The target is a CdiI immunity protein domain-containing protein from Clostridia.

Target sequence: MDNKHLIKGYDIFVNGEWDLSPFEHLYELACRDVIQEHINDFNETEKEEIKKLDRILIERAPLFYKALKGFLEAEQKNKPKSHWWWYLNEVVEGKLNPQVN

Starting nanobody (VHH), numbered sequentially along the chain: EVQLVESGGGVVQPGGSLRLSCAASGSTDSILIMYWYRQAAGIERELIATIIDDSYTMYVDSVKGRFTISRDNSENTMYLQMNSLRAEDTGLYYCAALTPEASRWVKYWGQGTLVTVSS

Computed backbone of the complex, before any changes:
């Protein structure tokens, strides 16, 4: 596993141009799952970058929810609510308050 | 500057198995995400399986439990093990790879390999 590639992938999901189909971007969101599974393998600088990206995703949640609508709901049955990035509809609605690391 | 070549397609009876391969060459160290797609006649290309790096996998419901994606980074090859094949699995199977560059993903495609499931 390459921590720099994972962070870069998440950065492109959050900050980059979306030139793929909505379904493909959904699977890019899975980069954040991988980061969470291995969070203790990241150094302090990398954790701060992840935290910065989490904040941006939360701020832009309505945009991402609109872009991924329907596809997010299909995956939520397989994802815990602690992985709040799968539940952007609830973040937008104020039903879930994501905690940034 | 990534090239992808699929192989392993063929004709198989319902309930049978096939293993597809996707050999990557070129700038393979930059590949983070790889995919399998399939395309049946008259239907748009469908993403069916995803692998991040060499361990994190996701599948669409129609193949979950029957198909297994894996990747051997040391051999630059991705695999799709397809079990319990059904007639609706018939189609052209493509691999794809994403590399993170600047502010976007760059996507590379293989040529496809044909899978026919018929009795």
């Amino acid at each position: 596993m390459d921590n720099k590639h994972l962070i870069k992938g998440y950065d492109i999901f959050v900050n980059g141009e979306w030139d793929l189909s909505p379904f493909e971007h959904l699977y890019e969101l899975a980069c954040r799952d991988v980061i969470q599974e291995h969070i203790n393998d990241f150094n302090e600088t990398e954790k701060e970058e992840i935290k910065k990206l989490d904040r941006i995703l939360i701020e832009r949640a309505p945009l991402f929810y609109k872009a991924l609508k329907g596809f997010l709901e299909a995956e939520q049955k397989n994802k815990p609510k602690s992985h709040w990035w799968w539940y952007l509809n609830e973040v937008v609605e104020g039903k879930l308050n994501p905690q940034v690391n | 500057e990534v090239q992808l070549v699929e192989s392993g397609g063929g004709v198989v009876q319902p309930g049978g198995s096939l293993r597809l391969s996707c050999a990557a060459s070129g700038s393979t160290d930059s590949i983070l995400i790889m995919y399998w797609y399939r395309q049946a006649a008259g239907i748009e290309r469908e993403l069916i399986a995803t692998i991040i790096d060499d361990s994190y996998t996701m599948y669409v419901d129609s193949v979950k439990g029957r198909f297994t994606i894996s990747r051997d980074n040391s051999e630059n090859t991705m695999y799709l093990q397809m079990n319990s094949l059904r007639a609706e699995d018939t189609g052209l199977y493509y691999c794809a790879a994403l590399t993170p560059e600047a502010s976007r993903w760059v996507k590379y495609w293989g040529q496809g390999t044909l899978v026919t499931v018929s009795s």

All structures and changes in binding described here are computed predictions, and none has been measured.

The first candidate carries T50F, which replaces a small polar residue in the binder's CDR2 with an aromatic ring. The starting design has no reliable placement on the target, so no contacts can be assigned to T50. The mutation is predicted to hurt binding. The candidate cannot be placed reliably either, which leaves the cause open, and the starting sequence remains the working design.

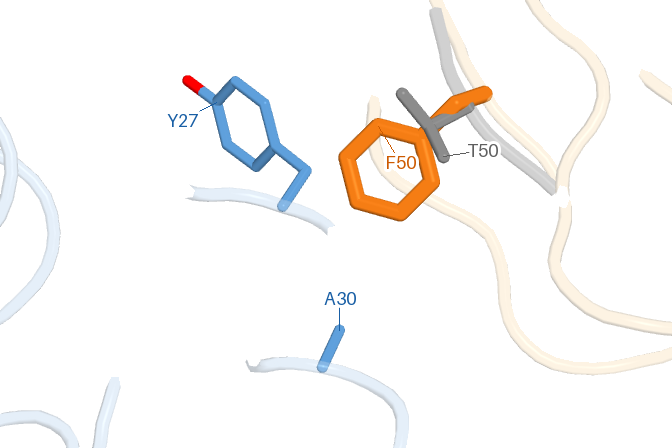
T50F is shown with target Y27 and A30, with the old side chain in gray, the new one in orange and target residues in blue. Here and below, any dashes link polar atoms that lie close in one sampled model; a bond that most other predictions lack is treated as absent in the text.

L98Y exchanges a CDR3 leucine, whose partners are likewise unknown, for tyrosine. In the computational screen, it is predicted to weaken binding. No dependable contacts emerge for the larger ring or its hydroxyl, and the mutation is set aside.

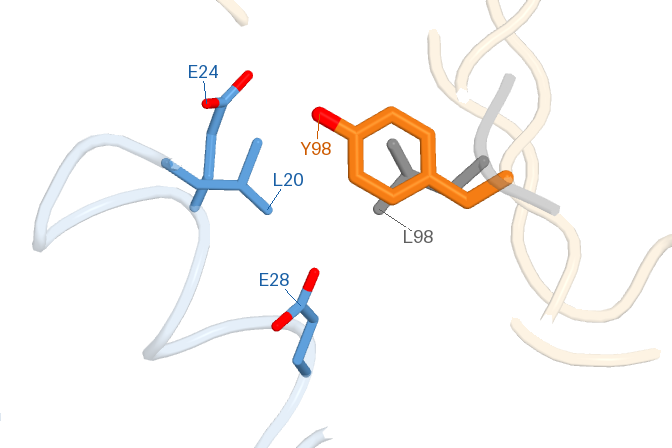
L98Y is shown with target L20, E24 and E28.

Y56R puts a flexible, positively charged side chain in place of a CDR2 tyrosine with no established contacts. Once it is introduced, the modelled interaction weakens. The binder's position stays uncertain, so the loss of the ring cannot be separated from the gain of charge. Y56 is retained.

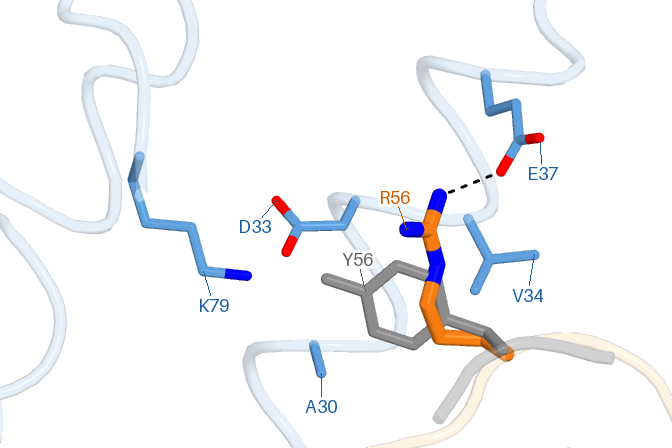
Y56R is shown with target A30, D33, V34, E37 and K79.

P100A removes a CDR3 proline whose position against the target is unresolved. The mutation appears detrimental to predicted binding. Alanine gains no assignable contacts, but proline restricts the backbone, so a looser loop is one possible cause. The working design keeps P100.

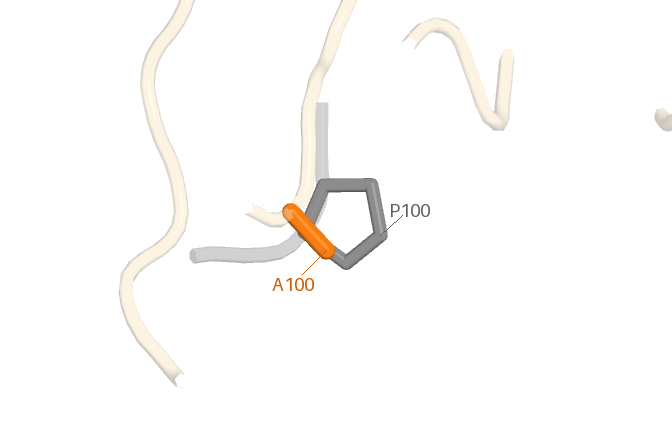
P100A is shown with the old binder laid onto the new pose and no target residue close enough to draw.

W105F reduces a CDR3 tryptophan, also without defined partners, to a smaller aromatic residue. Given this mutation, the candidate is expected to fall short of the working design in binding the target. Its modelled complex is too uncertain to explain why, and it is not carried forward.

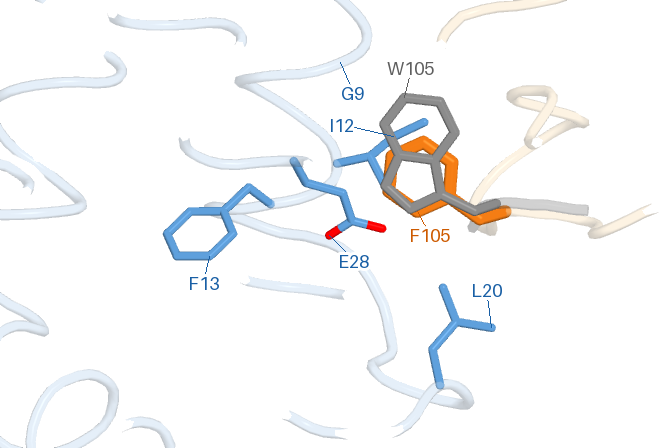
W105F is shown with target G9, I12, F13, L20 and E28.

Consider I52F, which trades a branched CDR2 side chain of undetermined contacts for a flat, bulkier one. It is predicted to hurt binding. Both residues are hydrophobic, so size or shape may be responsible, although no trustworthy structure supports that reading. I52 stays.

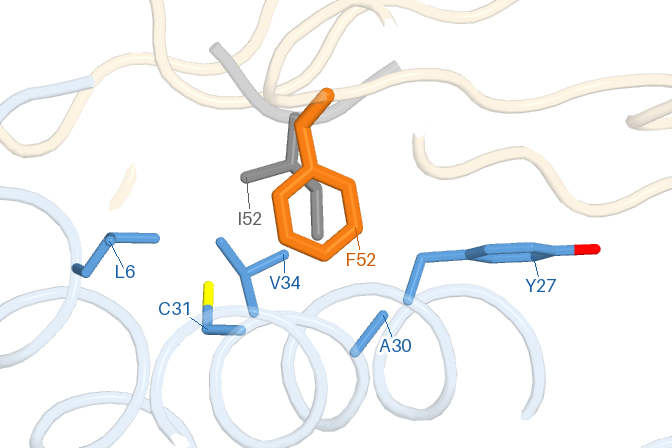
I52F is shown with target L6, Y27, A30, C31 and V34.

K107Q removes a positive charge from CDR3, at a lysine with no known target partner. The screen predicts that binding is about unchanged. Glutamine has no reliable contacts either, and the charge seems to matter little in this background. The working design is left as it is.

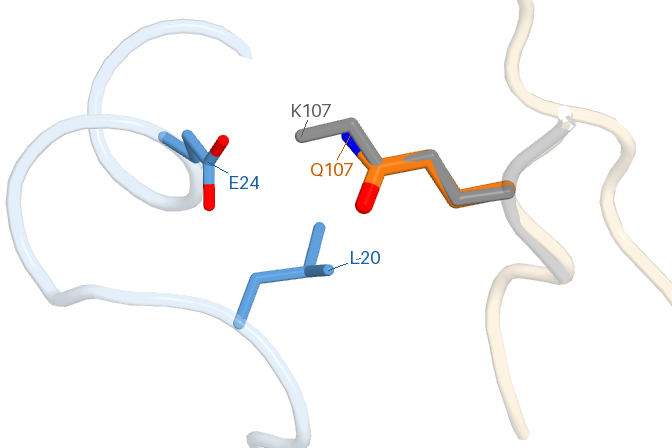
K107Q is shown with target L20 and E24.

Y56L returns to the CDR2 tyrosine, still without assigned contacts, and substitutes an aliphatic side chain. With leucine in place, the predicted interaction weakens. The complex remains poorly defined, but the result suggests that hydrophobicity alone does not replace the tyrosine ring and hydroxyl. The mutation is dropped.

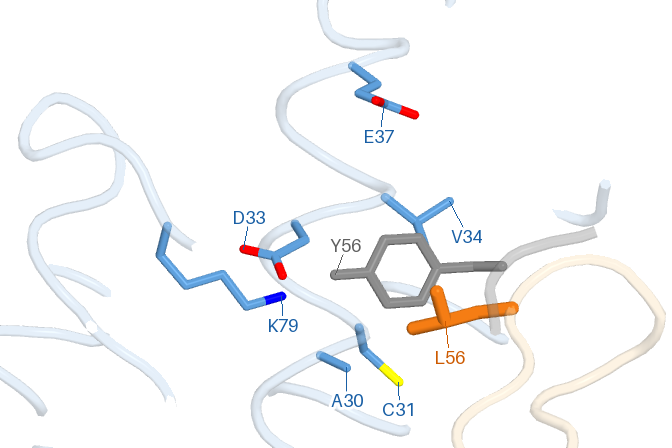
Y56L is shown with target A30, C31, D33, V34, E37 and K79.

L98K introduces a positive charge at the CDR3 leucine, which has no defined contacts. It appears beneficial to predicted binding. The binder now takes a credible position on the target, with K98 forming a salt bridge to target E28. Charge pairing is the likely reason, since neither leucine nor tyrosine can offer it to the glutamate. This candidate becomes the working design.

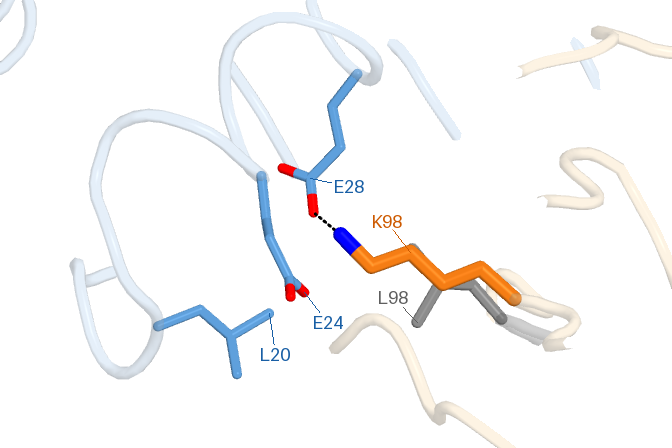
L98K is shown with target L20, E24 and E28.

P100E places an acidic residue in CDR3, where the proline of the new working design rests against target K8. The candidate is expected to fall far short of the working design in binding, and it no longer has a dependable placement. Glutamate could in principle pair with that lysine, but the losses with both alanine and glutamate suggest that proline's shape or rigidity matters more. P100 is kept.

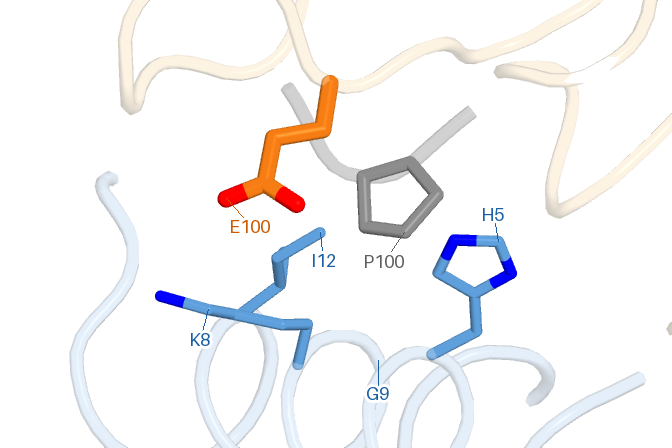
P100E is shown with target H5, K8, G9 and I12.

Next is W105R, in CDR3. The tryptophan lies against target G9, I12, E28 and C31 and forms a hydrogen bond with E28. The mutation is predicted to hurt binding severely, and no reliable contacts can be read for the arginine. A flexible, charged side chain is probably a poor substitute for an aromatic ring on this partly nonpolar patch, even with a glutamate nearby. The candidate is discarded.

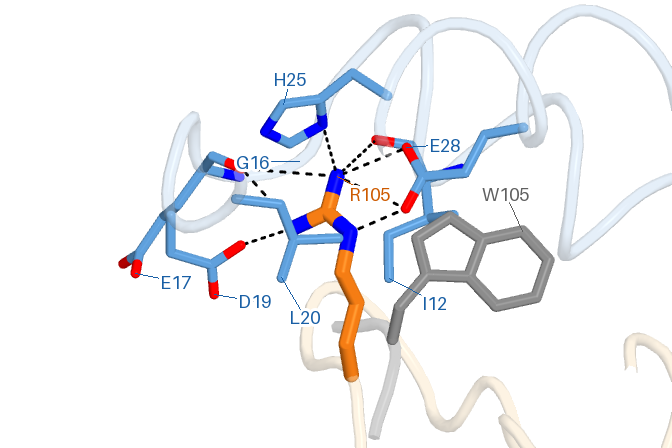
W105R is shown with target I12, G16, E17, D19, L20, H25 and E28.

W105F is now tested alongside K98. It keeps a ring where tryptophan meets target G9, I12, E28 and C31, but removes the side chain's ability to hydrogen bond to E28. In the screen, it is predicted to weaken binding. The binder's placement becomes uncertain again, so the lost bond and smaller surface are only possible causes in this particular background. The working design is unchanged.

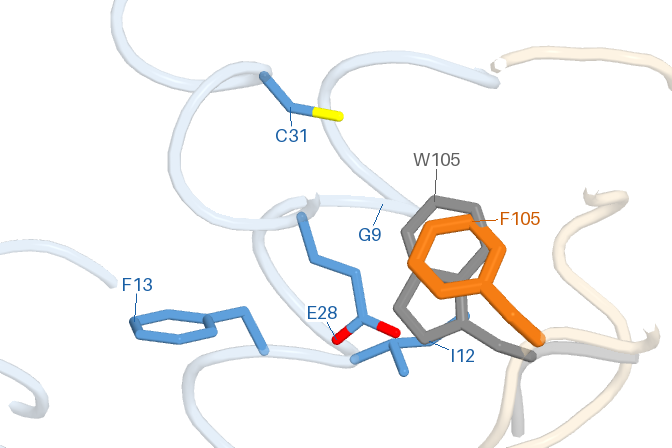
W105F is shown with target G9, I12, F13, E28 and C31.

Y56R is also repeated with K98 present. Here the CDR2 tyrosine sits against A30, D33 and V34 on a target helix and forms hydrogen bonds with target D33 and K79. Once arginine is introduced, the modelled interaction weakens, and the complex loses its defined arrangement. Tyrosine plausibly suits this site by combining a broad packing surface with a polar tip, a combination that neither arginine nor leucine reproduces. Y56 remains.

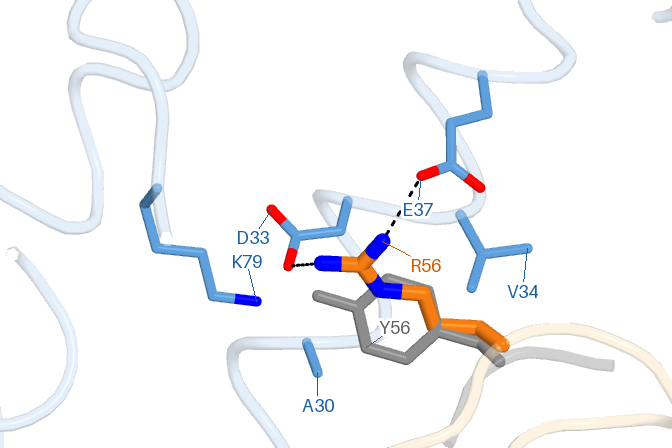
Y56R is shown with target A30, D33, V34, E37 and K79.

D53A removes a carboxylate from CDR2, where the aspartate touches target M1. The mutation appears favorable for predicted binding. Alanine touches the same methionine, so the contacts do not explain the gain. One possibility is that a small nonpolar residue sits more easily there than a charged group that must shed water. The working design now carries L98K and D53A.

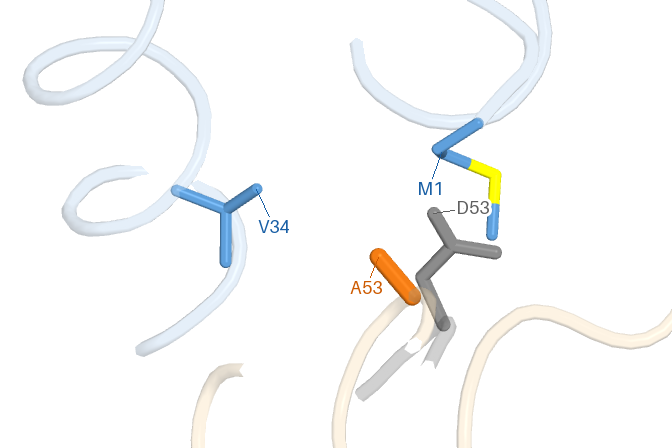
D53A is shown with target M1 and V34.

W105F is applied to this updated design, in which the CDR3 tryptophan still contacts target G9, I12, E28 and C31 and hydrogen bonds to E28. Given the mutation, the candidate is expected to surpass the working design in binding. F105 keeps the packing against G9, I12 and E28 but gives up C31 and the hydrogen bond, while binder L32 in CDR1 gains a contact with target H5.

The smaller ring may let the binder settle differently against the target. Because the same mutation lowers predicted binding in both backgrounds that contain D53, its benefit seems to depend on A53. W105F joins the working design.

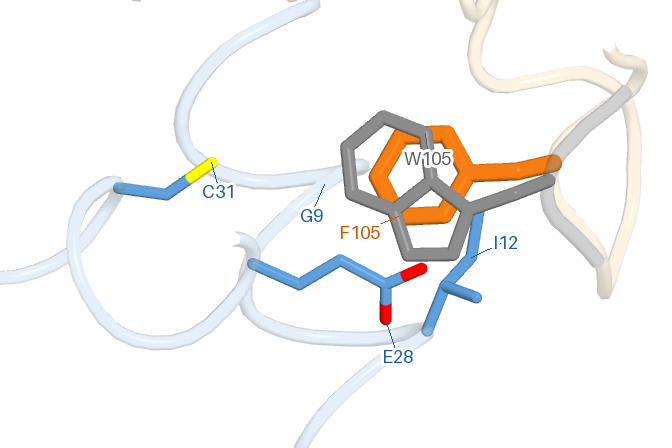
W105F is shown with target G9, I12, E28 and C31.

Consider S103R, which puts a long, basic side chain in CDR3 where serine only grazes target I12. It makes essentially no difference to predicted binding. R103 forms a hydrogen bond to the backbone of target N15 and a backbone-to-backbone hydrogen bond with target E17, and binder R104 gains a salt bridge to target D19. The cost of desolvating and ordering these groups may cancel what the new bonds provide. The mutation is not adopted.

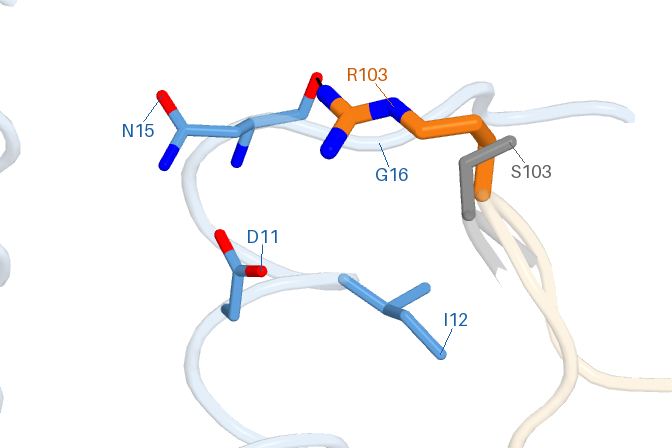
S103R is shown with target D11, I12, N15 and G16.

S55D adds a negative charge at a CDR2 serine that makes no consistent contact with the target. The screen predicts that binding stays about the same. D55 brushes target H38, while binder P100 loses its contact with target H5. These changes may be minor or may offset each other, and S55 is retained.

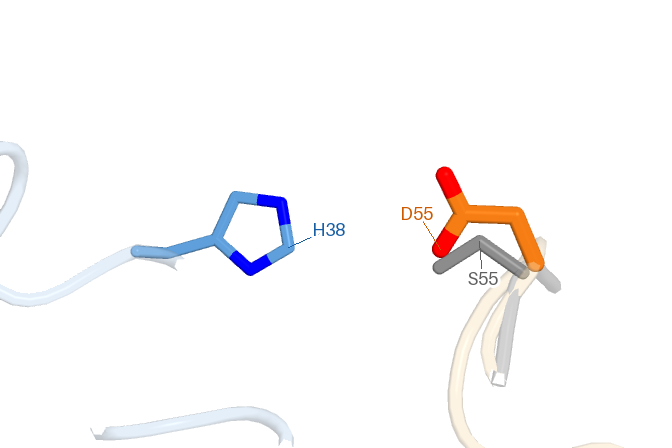
S55D is shown with target H38.

The best design overall combines D53A, L98K and W105F. It is predicted to bind far better than the starting nanobody, and its interface is modelled with moderate confidence.

Final sequence: EVQLVESGGGVVQPGGSLRLSCAASGSTDSILIMYWYRQAAGIERELIATIIADSYTMYVDSVKGRFTISRDNSENTMYLQMNSLRAEDTGLYYCAAKTPEASRFVKYWGQGTLVTVSS

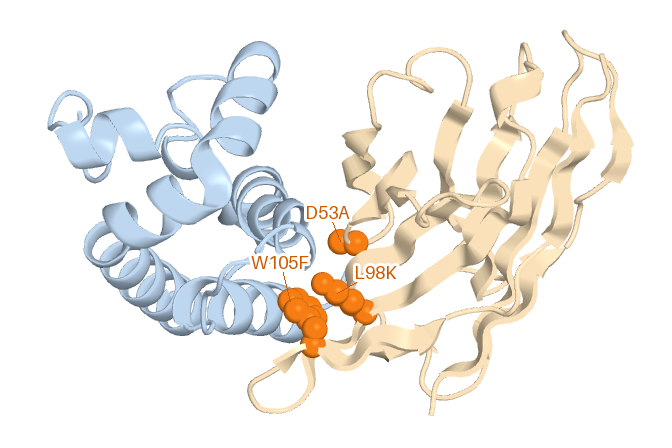
The whole final complex is shown with the target in pale blue, the binder in pale orange and the side chains that differ from the start as orange spheres.

Against this largely helical site, the predictions favor a binder that pairs a positive charge with target E28 and surrounds it with close packing. In CDR3, lysine at position 98 supplies the salt bridge and also hydrogen bonds to the backbone of target E24. Proline is preferred at 100, against target H5 and K8, and the backbone of binder A102 bonds to that same lysine. Position 105 calls for an aromatic ring over target G9, I12 and E28, with phenylalanine ahead of tryptophan only in the background carrying both K98 and A53.

In CDR2, the predictions favor tyrosine at 56 for its packing and its hydrogen bonds to target D33 and K79, isoleucine at 52 against target A30, C31 and V34, alanine at 53 beside target M1, and the compact threonine at 50 against target Y27. Binder M58 and framework L47 also meet Y27, with M58 reaching target E75 and W86. In CDR1, L32 covers target H5, L6 and C31, and I33 lies against target E28. These supporting hydrophobic residues are not varied, so their importance is inferred from the structure alone.

Extra polar contacts from arginine at 103, or an aspartate at 55, bring no predicted advantage. The predictions argue against phenylalanine at 50 or 52, aspartate at 53, arginine or leucine at 56, leucine or tyrosine at 98 and alanine at 100, and most strongly against glutamate at 100 and arginine at 105.